# Side-chain swaps in a minibinder against a DUF5615 protein

The target was a DUF5615 domain-containing protein from the Bacteroidota/Chlorobiota group.

Target sequence: MKILLDENLPKKLKADFGTEHEVKTVRDMGWLGKKNGEILGLIVFNGFDYFVTIDKNLRFQQNLDRIELKIFLLLAKNNRRETLQVLVEKIKERIQEGNLQKLNEIS

Starting binder sequence: PPPPSLEEVLDFIRRIYRMIRKVIEGYKNGKMSKKKAKEKFYAILMIMMDFLEEDEEEEGGEHEEGEGDDEEEEEEERFRRRRRRLRRRRRQ

Predicted structure:
Amino acid sequence: MKILLDENLPKKLKADFGTEHEVKTVRDMGWLGKKNGEILGLIVFNGFDYFVTIDKNLRFQQNLDRIELKIFLLLAKNNRRETLQVLVEKIKERIQEGNLQKLNEIS
Amino acid sequence: PPPPSLEEVLDFIRRIYRMIRKVIEGYKNGKMSKKKAKEKFYAILMIMMDFLEEDEEEEGGEHEEGEGDDEEEEEEERFRRRRRRLRRRRRQ
């Protein structure tokens, strides 16, 4: 499974997903600074299965029903790795369970 | 914000063209299913729609109810569709 991490997440968070998934960041792909609509299209075009972000504006993104992308929106107090590591474990559990919606809020 | 320059538009068109060709070739060569190709074309449409919707809202905060000024009303309607995610952060 291919996972893209949004640009404002700590890059060390990639390791917290383990080796079972291929994890890239927005910086790894050269997509820094792109708006939500463009980046979502690039994510789908490049075959990512999951997008992980803390940007709550994605609750308002339209047209997700026509694509297979699943989004994890992290609801955290801050973006520090220590805070987010617990949420990454929850993401990994939700992927194994397989009961995902288009937008999944993780808190 | 200013509209994109002609050079920016041309670069965008070239990028879109390359993406379209990649999908067509993958489908014709049997490297992707019809369903996957449609999904990738939709992804291209999402990118194009984002480029075309660069009207922004002003920074300027929100808005008050004031008395009805025509310009304010129009801005508010466009904003509704968006509240975009932007949230202005860009605003705000």

All structures, and all judgments of whether a swap strengthened, weakened or preserved binding, came from computation rather than measurement.

## E39F and D50Y

The starting design served as the first template, and two acidic residues in its second helix became aromatic. E39 had rested against target V44, I67 and E68, hydrogen-bonding to the E68 backbone, while D50 had lain against target K35, G37 and the like-charged E38.

The mutant ranked far worse and was dropped. It could not be placed reliably on the target. The rings may have been too bulky, and phenylalanine could not supply a side-chain hydrogen bond, but neither swap could be blamed individually.

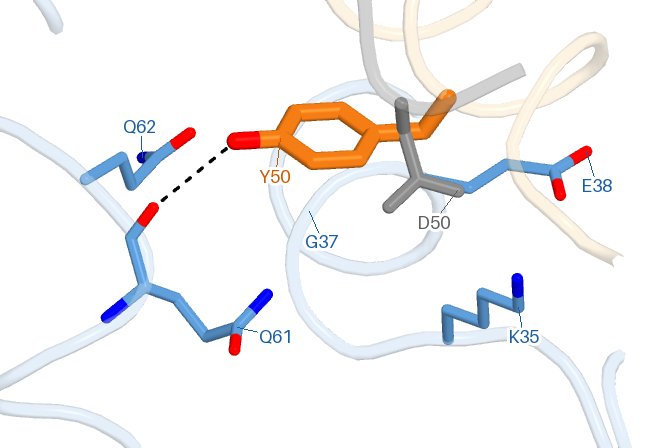
D50Y with target K35, G37, E38, Q61 and Q62, showing the old side chain in gray, the new one in orange and target residues in blue. The close-ups each come from a single predicted structure, whose polar contacts are dashed; the text follows the consensus of the predictions, so the two can differ.

## I47M

Binder I47, in helix 2, had nestled against target E38, G41 and L42. Methionine offered a longer, unbranched hydrophobic side chain.

This mutant was expected to be a weaker binder, so isoleucine stayed. Its binding mode was uncertain, but the site possibly preferred a compact, less flexible shape.

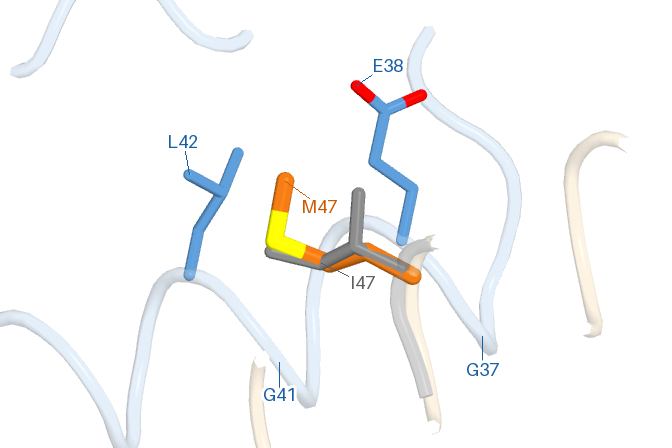
I47M with target G37, E38, G41 and L42.

## R85M

R85, in the binder's C-terminal loop region, had made no consistent contact with the target.

The swap was predicted to be neutral and was not kept. Although the binder moved somewhat, methionine found no lasting partner either, which probably explained the indifference.

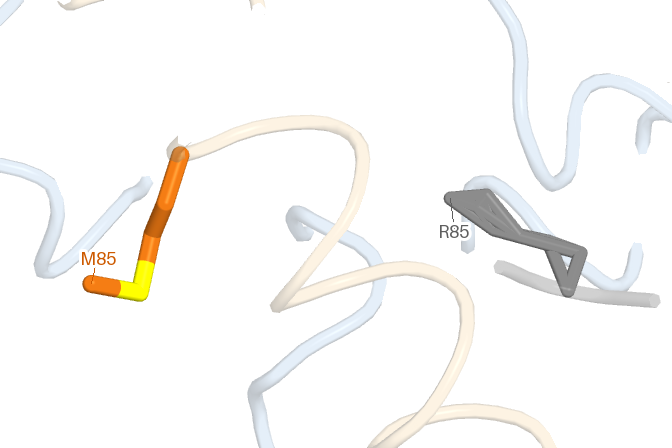
R85M, with the old binder laid onto the new pose and no target residue near enough to draw.

## I47N

The binder isoleucine that met target E38, G41 and L42 was next replaced with polar asparagine.

The mutant ranked far worse and was discarded. No dependable complex emerged. Since asparagine fared worse than methionine, hydrophobic character seemed to matter here as well as shape.

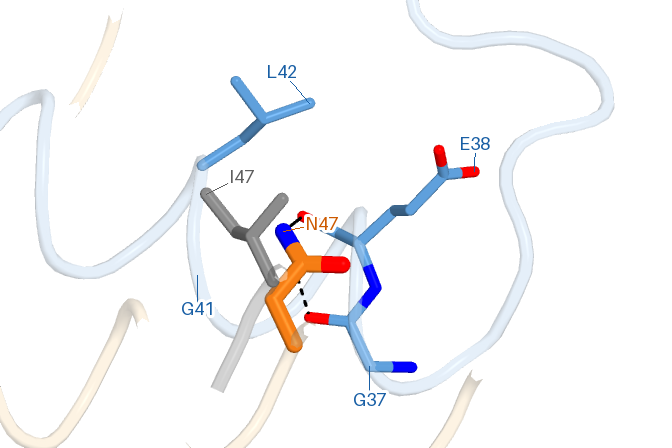
I47N with target G37, E38, G41 and L42.

## E39Q

This swap removed the charge from binder E39, which had touched target V44, I67 and E68 and hydrogen-bonded to the E68 backbone.

The modelled interaction got stronger, and the mutant became the template. Q39 hydrogen-bonded to the backbones of both R66 and E68 and still leaned on I67 and E68. As the binder resettled, its M46 lost contact with target G41. The amide probably helped by preserving glutamate's reach while adding a hydrogen-bond donor and removing a negative charge beside E68.

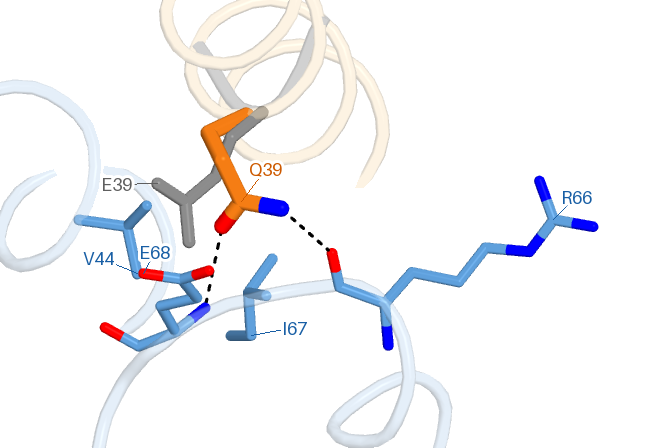
E39Q with target V44, R66, I67 and E68.

## R90W

R90, near the binder's C-terminus, had no persistent partner on the target.

With tryptophan there, the mutant ranked about the same, and the template stood. The binder's placement changed, but the ring gained no stable contact and so presumably had little to contribute.

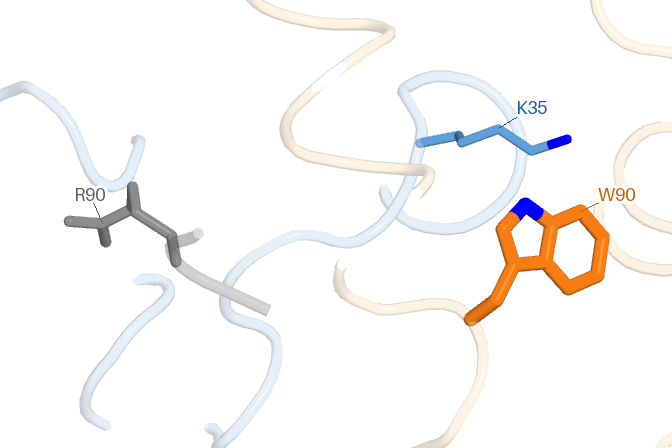
R90W with target K35, the old binder laid onto the new pose.

## I47M and Q92M

Methionine replaced both binder I47, which had contacted target E38, G41 and L42, and the terminal Q92, which had no regular contact.

The pair was predicted to be deleterious and was set aside. M47 met the same target residues in an altered pose, M92 remained unengaged, and binder D50 no longer sat close to the charge of target E38. These contacts did not explain the decline, though the earlier single swap pointed to I47M.

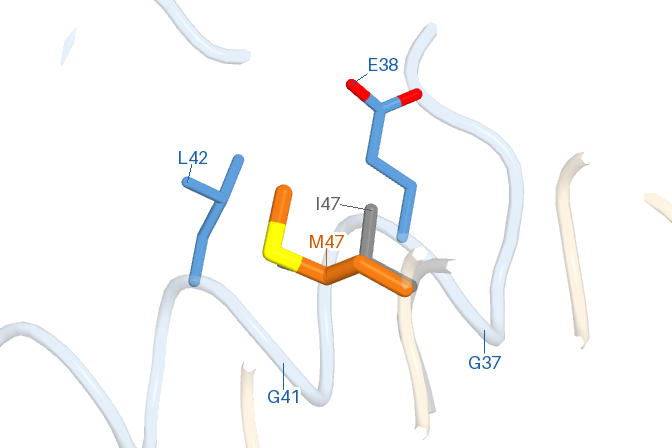
I47M with target G37, E38, G41 and L42.

## M19I

M19, in the binder's first helix, had pressed against the ring of target F45.

The isoleucine mutant was expected to be a much weaker binder and was rejected. Its position on the target was unresolved. Isoleucine was just as nonpolar, so the likely problem was shape, with a shorter, branched side chain unable to fit as methionine had.

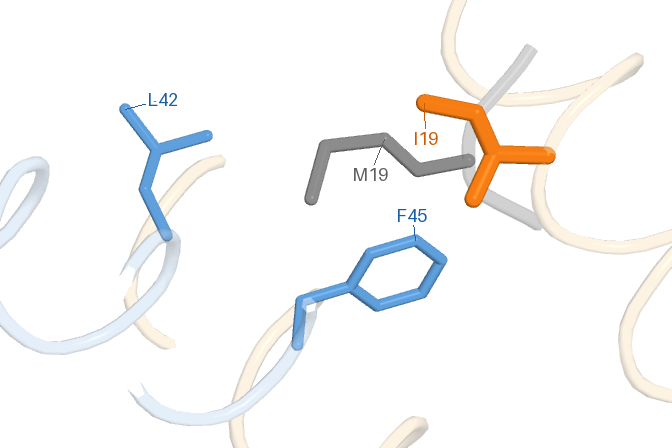
M19I with target L42 and F45.

## Q39H

Histidine replaced binder Q39, which had hydrogen-bonded to the backbone at target R66 and E68 and lain against I67 and E68.

The modelled interaction got much weaker, so glutamine remained. The binder shifted, and H39 touched only E68, with both hydrogen bonds gone. A rigid ring apparently could not present its polar atoms where the flexible amide had.

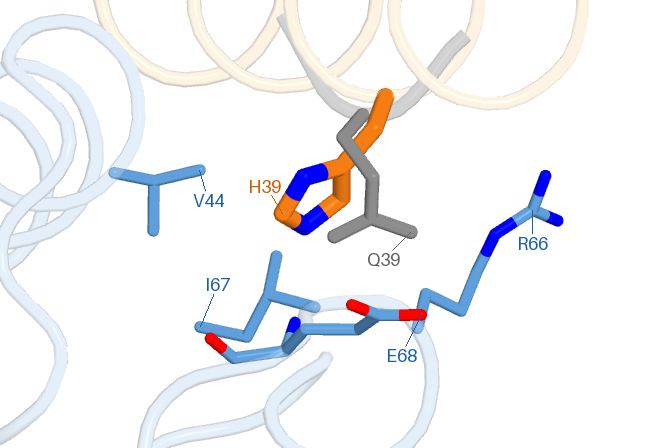
Q39H with target V44, R66, I67 and E68.

## K35R

The binder's K35, in helix 2, had formed a salt bridge with target E68. Arginine retained the positive charge.

This mutant ranked better and took over as the template. R35 kept the salt bridge, and an adjustment of the pose returned binder M46 to target G41. Arginine's longer reach and broad guanidinium group may have allowed the charge pairing and the helix packing to coexist more comfortably.

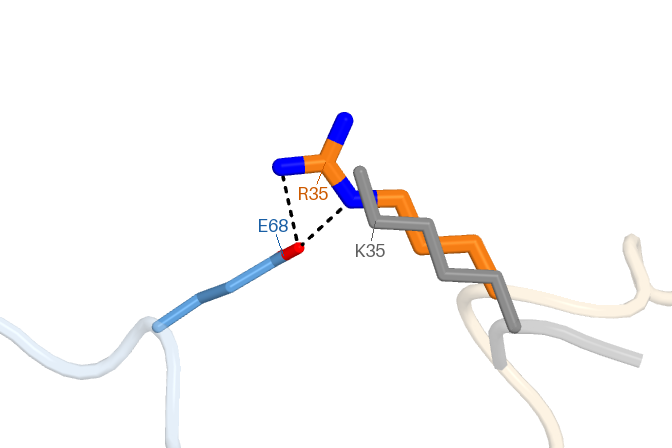
Binder K35R with target E68.

## M19L and Q39N

Two binder side chains were shortened together. M19 had touched target F45, and Q39 had contacted I67 and E68 while hydrogen-bonding to the R66 and E68 backbones.

The combination was predicted to be strongly deleterious and was not retained. L19 still reached F45, but N39 held only E68, losing the R66 bond and the I67 contact. The binder moved, bringing its M46 against target G37 and N63. Asparagine was plausibly too short, although leucine could also have contributed, given the earlier result with M19I.

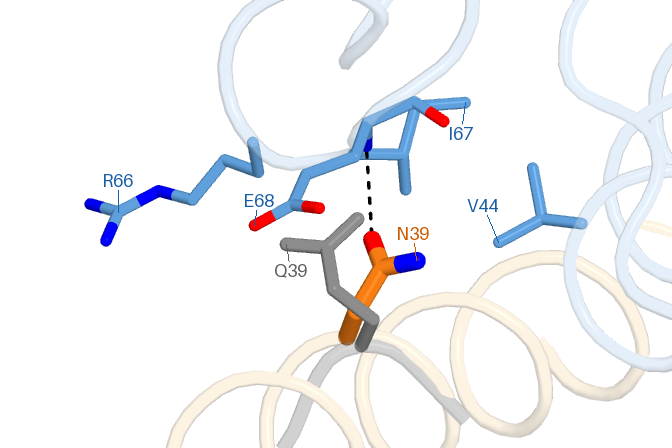
Q39N with target V44, R66, I67 and E68.

## Y42E and R80Q

Binder Y42, in helix 2, had rested on target R66, whereas the loop residue R80 had no lasting target contact.

The double mutant ranked about level with the template, which was retained. E42 only grazed R66 and I67, and Q80 stayed free. With the binder repositioned, its R35 lay against target E68 and its M46 against N63. Either the ring contributed little or these gains offset its loss.

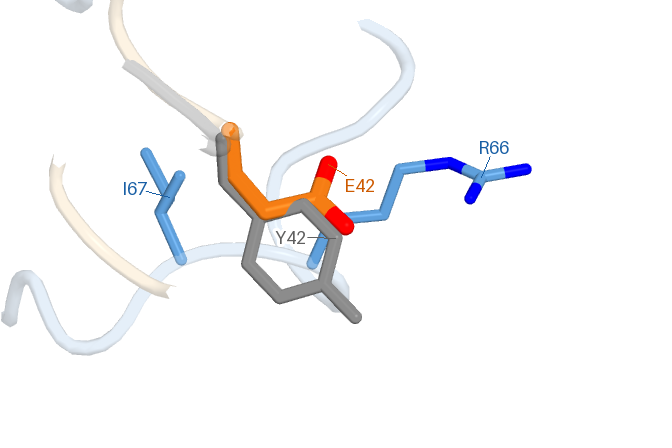
Y42E with target R66 and I67.

## R84S

R84, in the binder's C-terminal loop region, had only brushed target D55.

Serine was predicted to be neutral and was not adopted. It made no regular contact in the shifted complex, suggesting that the arginine's marginal approach to an acid had been worth little.

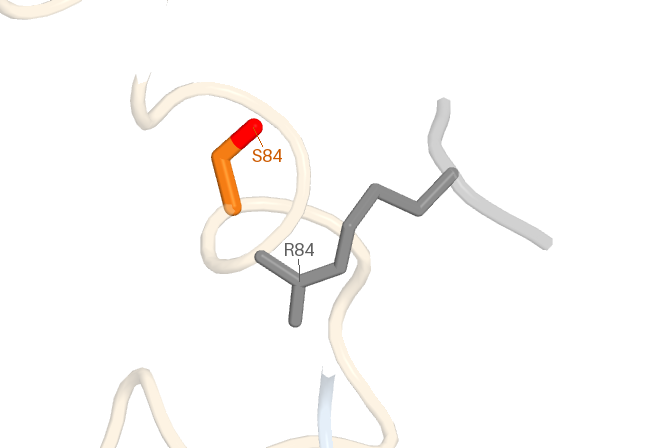
R84S, with the old binder laid onto the new pose and no target residue within drawing range.

## K40Y

Binder K40, in helix 2, had lain along target F45 and hydrogen-bonded to its backbone.

The tyrosine mutant ranked far worse, leaving the template unchanged. Y40 touched V44 and F45 but lacked the hydrogen bond. Binder A43 also came away from target F45, and binder M46 from target G41. The bulky ring probably displaced the helix while giving up a useful polar anchor.

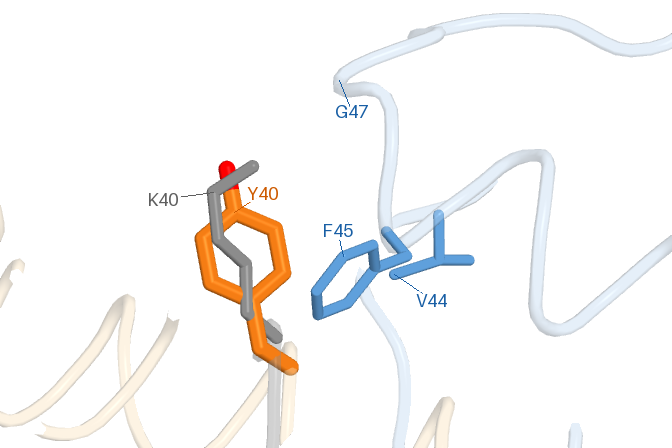
K40Y with target V44, F45 and G47.

## A43G and D50S

Two residues in binder helix 2 became smaller. A43 had sat against target G41, V44 and F45. D50 had touched target K35, G37 and E38, with a salt bridge and a backbone hydrogen bond to K35, but its charge lay near that of E38.

The mutant was expected to be a stronger binder and became the new template. G43 only skimmed alanine's former partners, while S50 touched G37 and hydrogen-bonded to the E38 backbone. The binder resettled, and its Y42 gained target I67. Relief of charge repulsion or a closer approach of the helix could have outweighed the lost salt bridge, but neither swap was tested alone.

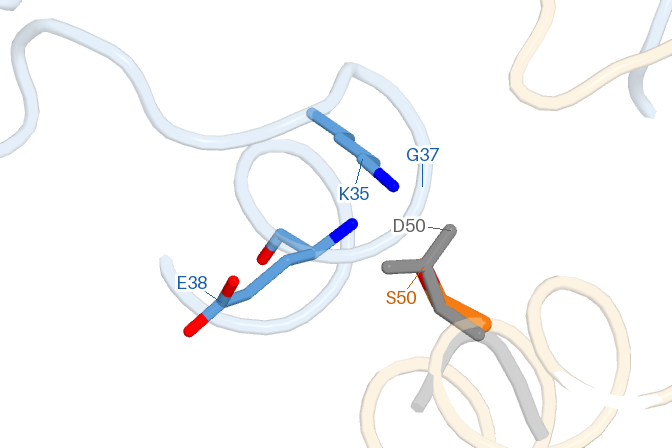
D50S with target K35, G37 and E38.

## Y42M

Binder Y42 had by now been hydrogen-bonding to target R66 and resting against R66 and I67.

With methionine, the modelled interaction stayed about as strong, and tyrosine was kept. M42 touched only I67, and the binder adopted a different pose. Together with the glutamate variant, this suggested a tolerant position, though the changed pose made the comparison less direct.

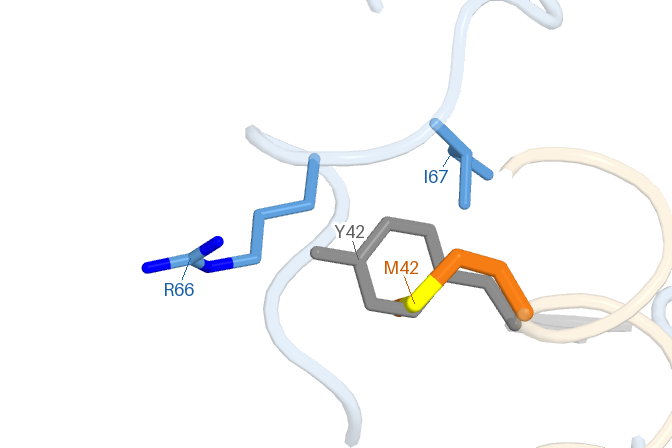
Y42M with target R66 and I67.

## The final design and what the target favored

The best design carried K35R, E39Q, A43G and D50S. It ranked far better than the start, and its interface was predicted with confidence.

Final binder sequence: PPPPSLEEVLDFIRRIYRMIRKVIEGYKNGKMSKRKAKQKFYGILMIMMSFLEEDEEEEGGEHEEGEGDDEEEEEEERFRRRRRRLRRRRRQ

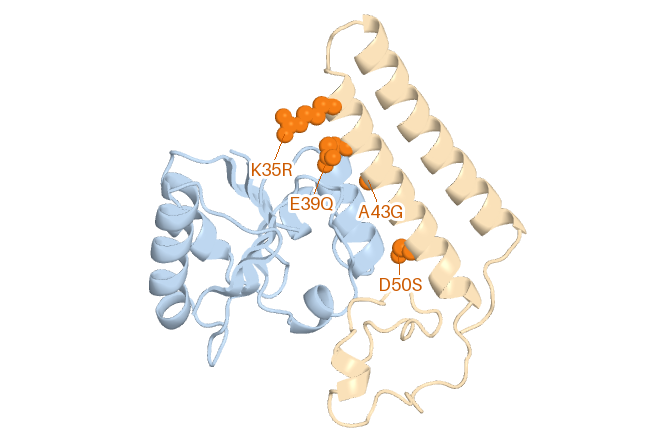
The final complex, with the target in pale blue, the binder in pale orange and the side chains that differ from the start as orange spheres.

The predictions favored close nonpolar contact with the target helix running from G37 to F45. Binder M19, K22, V23, K40 and I44 surrounded F45, while M46 and I47 covered L40, G41, L42 and V44 between them. The preferred residues were flexible methionine at 19, compact hydrophobic isoleucine at 47, and lysine at 40, where it could reach the F45 backbone.

At the target's R66–E68 loop, the predictions favored a long, neutral amide at binder position 39 and arginine at 35 to pair with E68. Small residues at 43 and 50 were favored as a pair. Binder R15 and E54 formed salt bridges with target E38 and K35, respectively, and binder F79 touched target F60 and Q61, but these positions went untested. Position 42 tolerated varied chemistry, and the swaps in the C-terminal loop region brought no evident gain.

The changes to avoid, according to the predictions, were rings at 39 or 40, isoleucine at 19, and methionine or asparagine at 47. The double swaps also argued, less directly, against a shorter amide at 39 and a bulky residue at 50.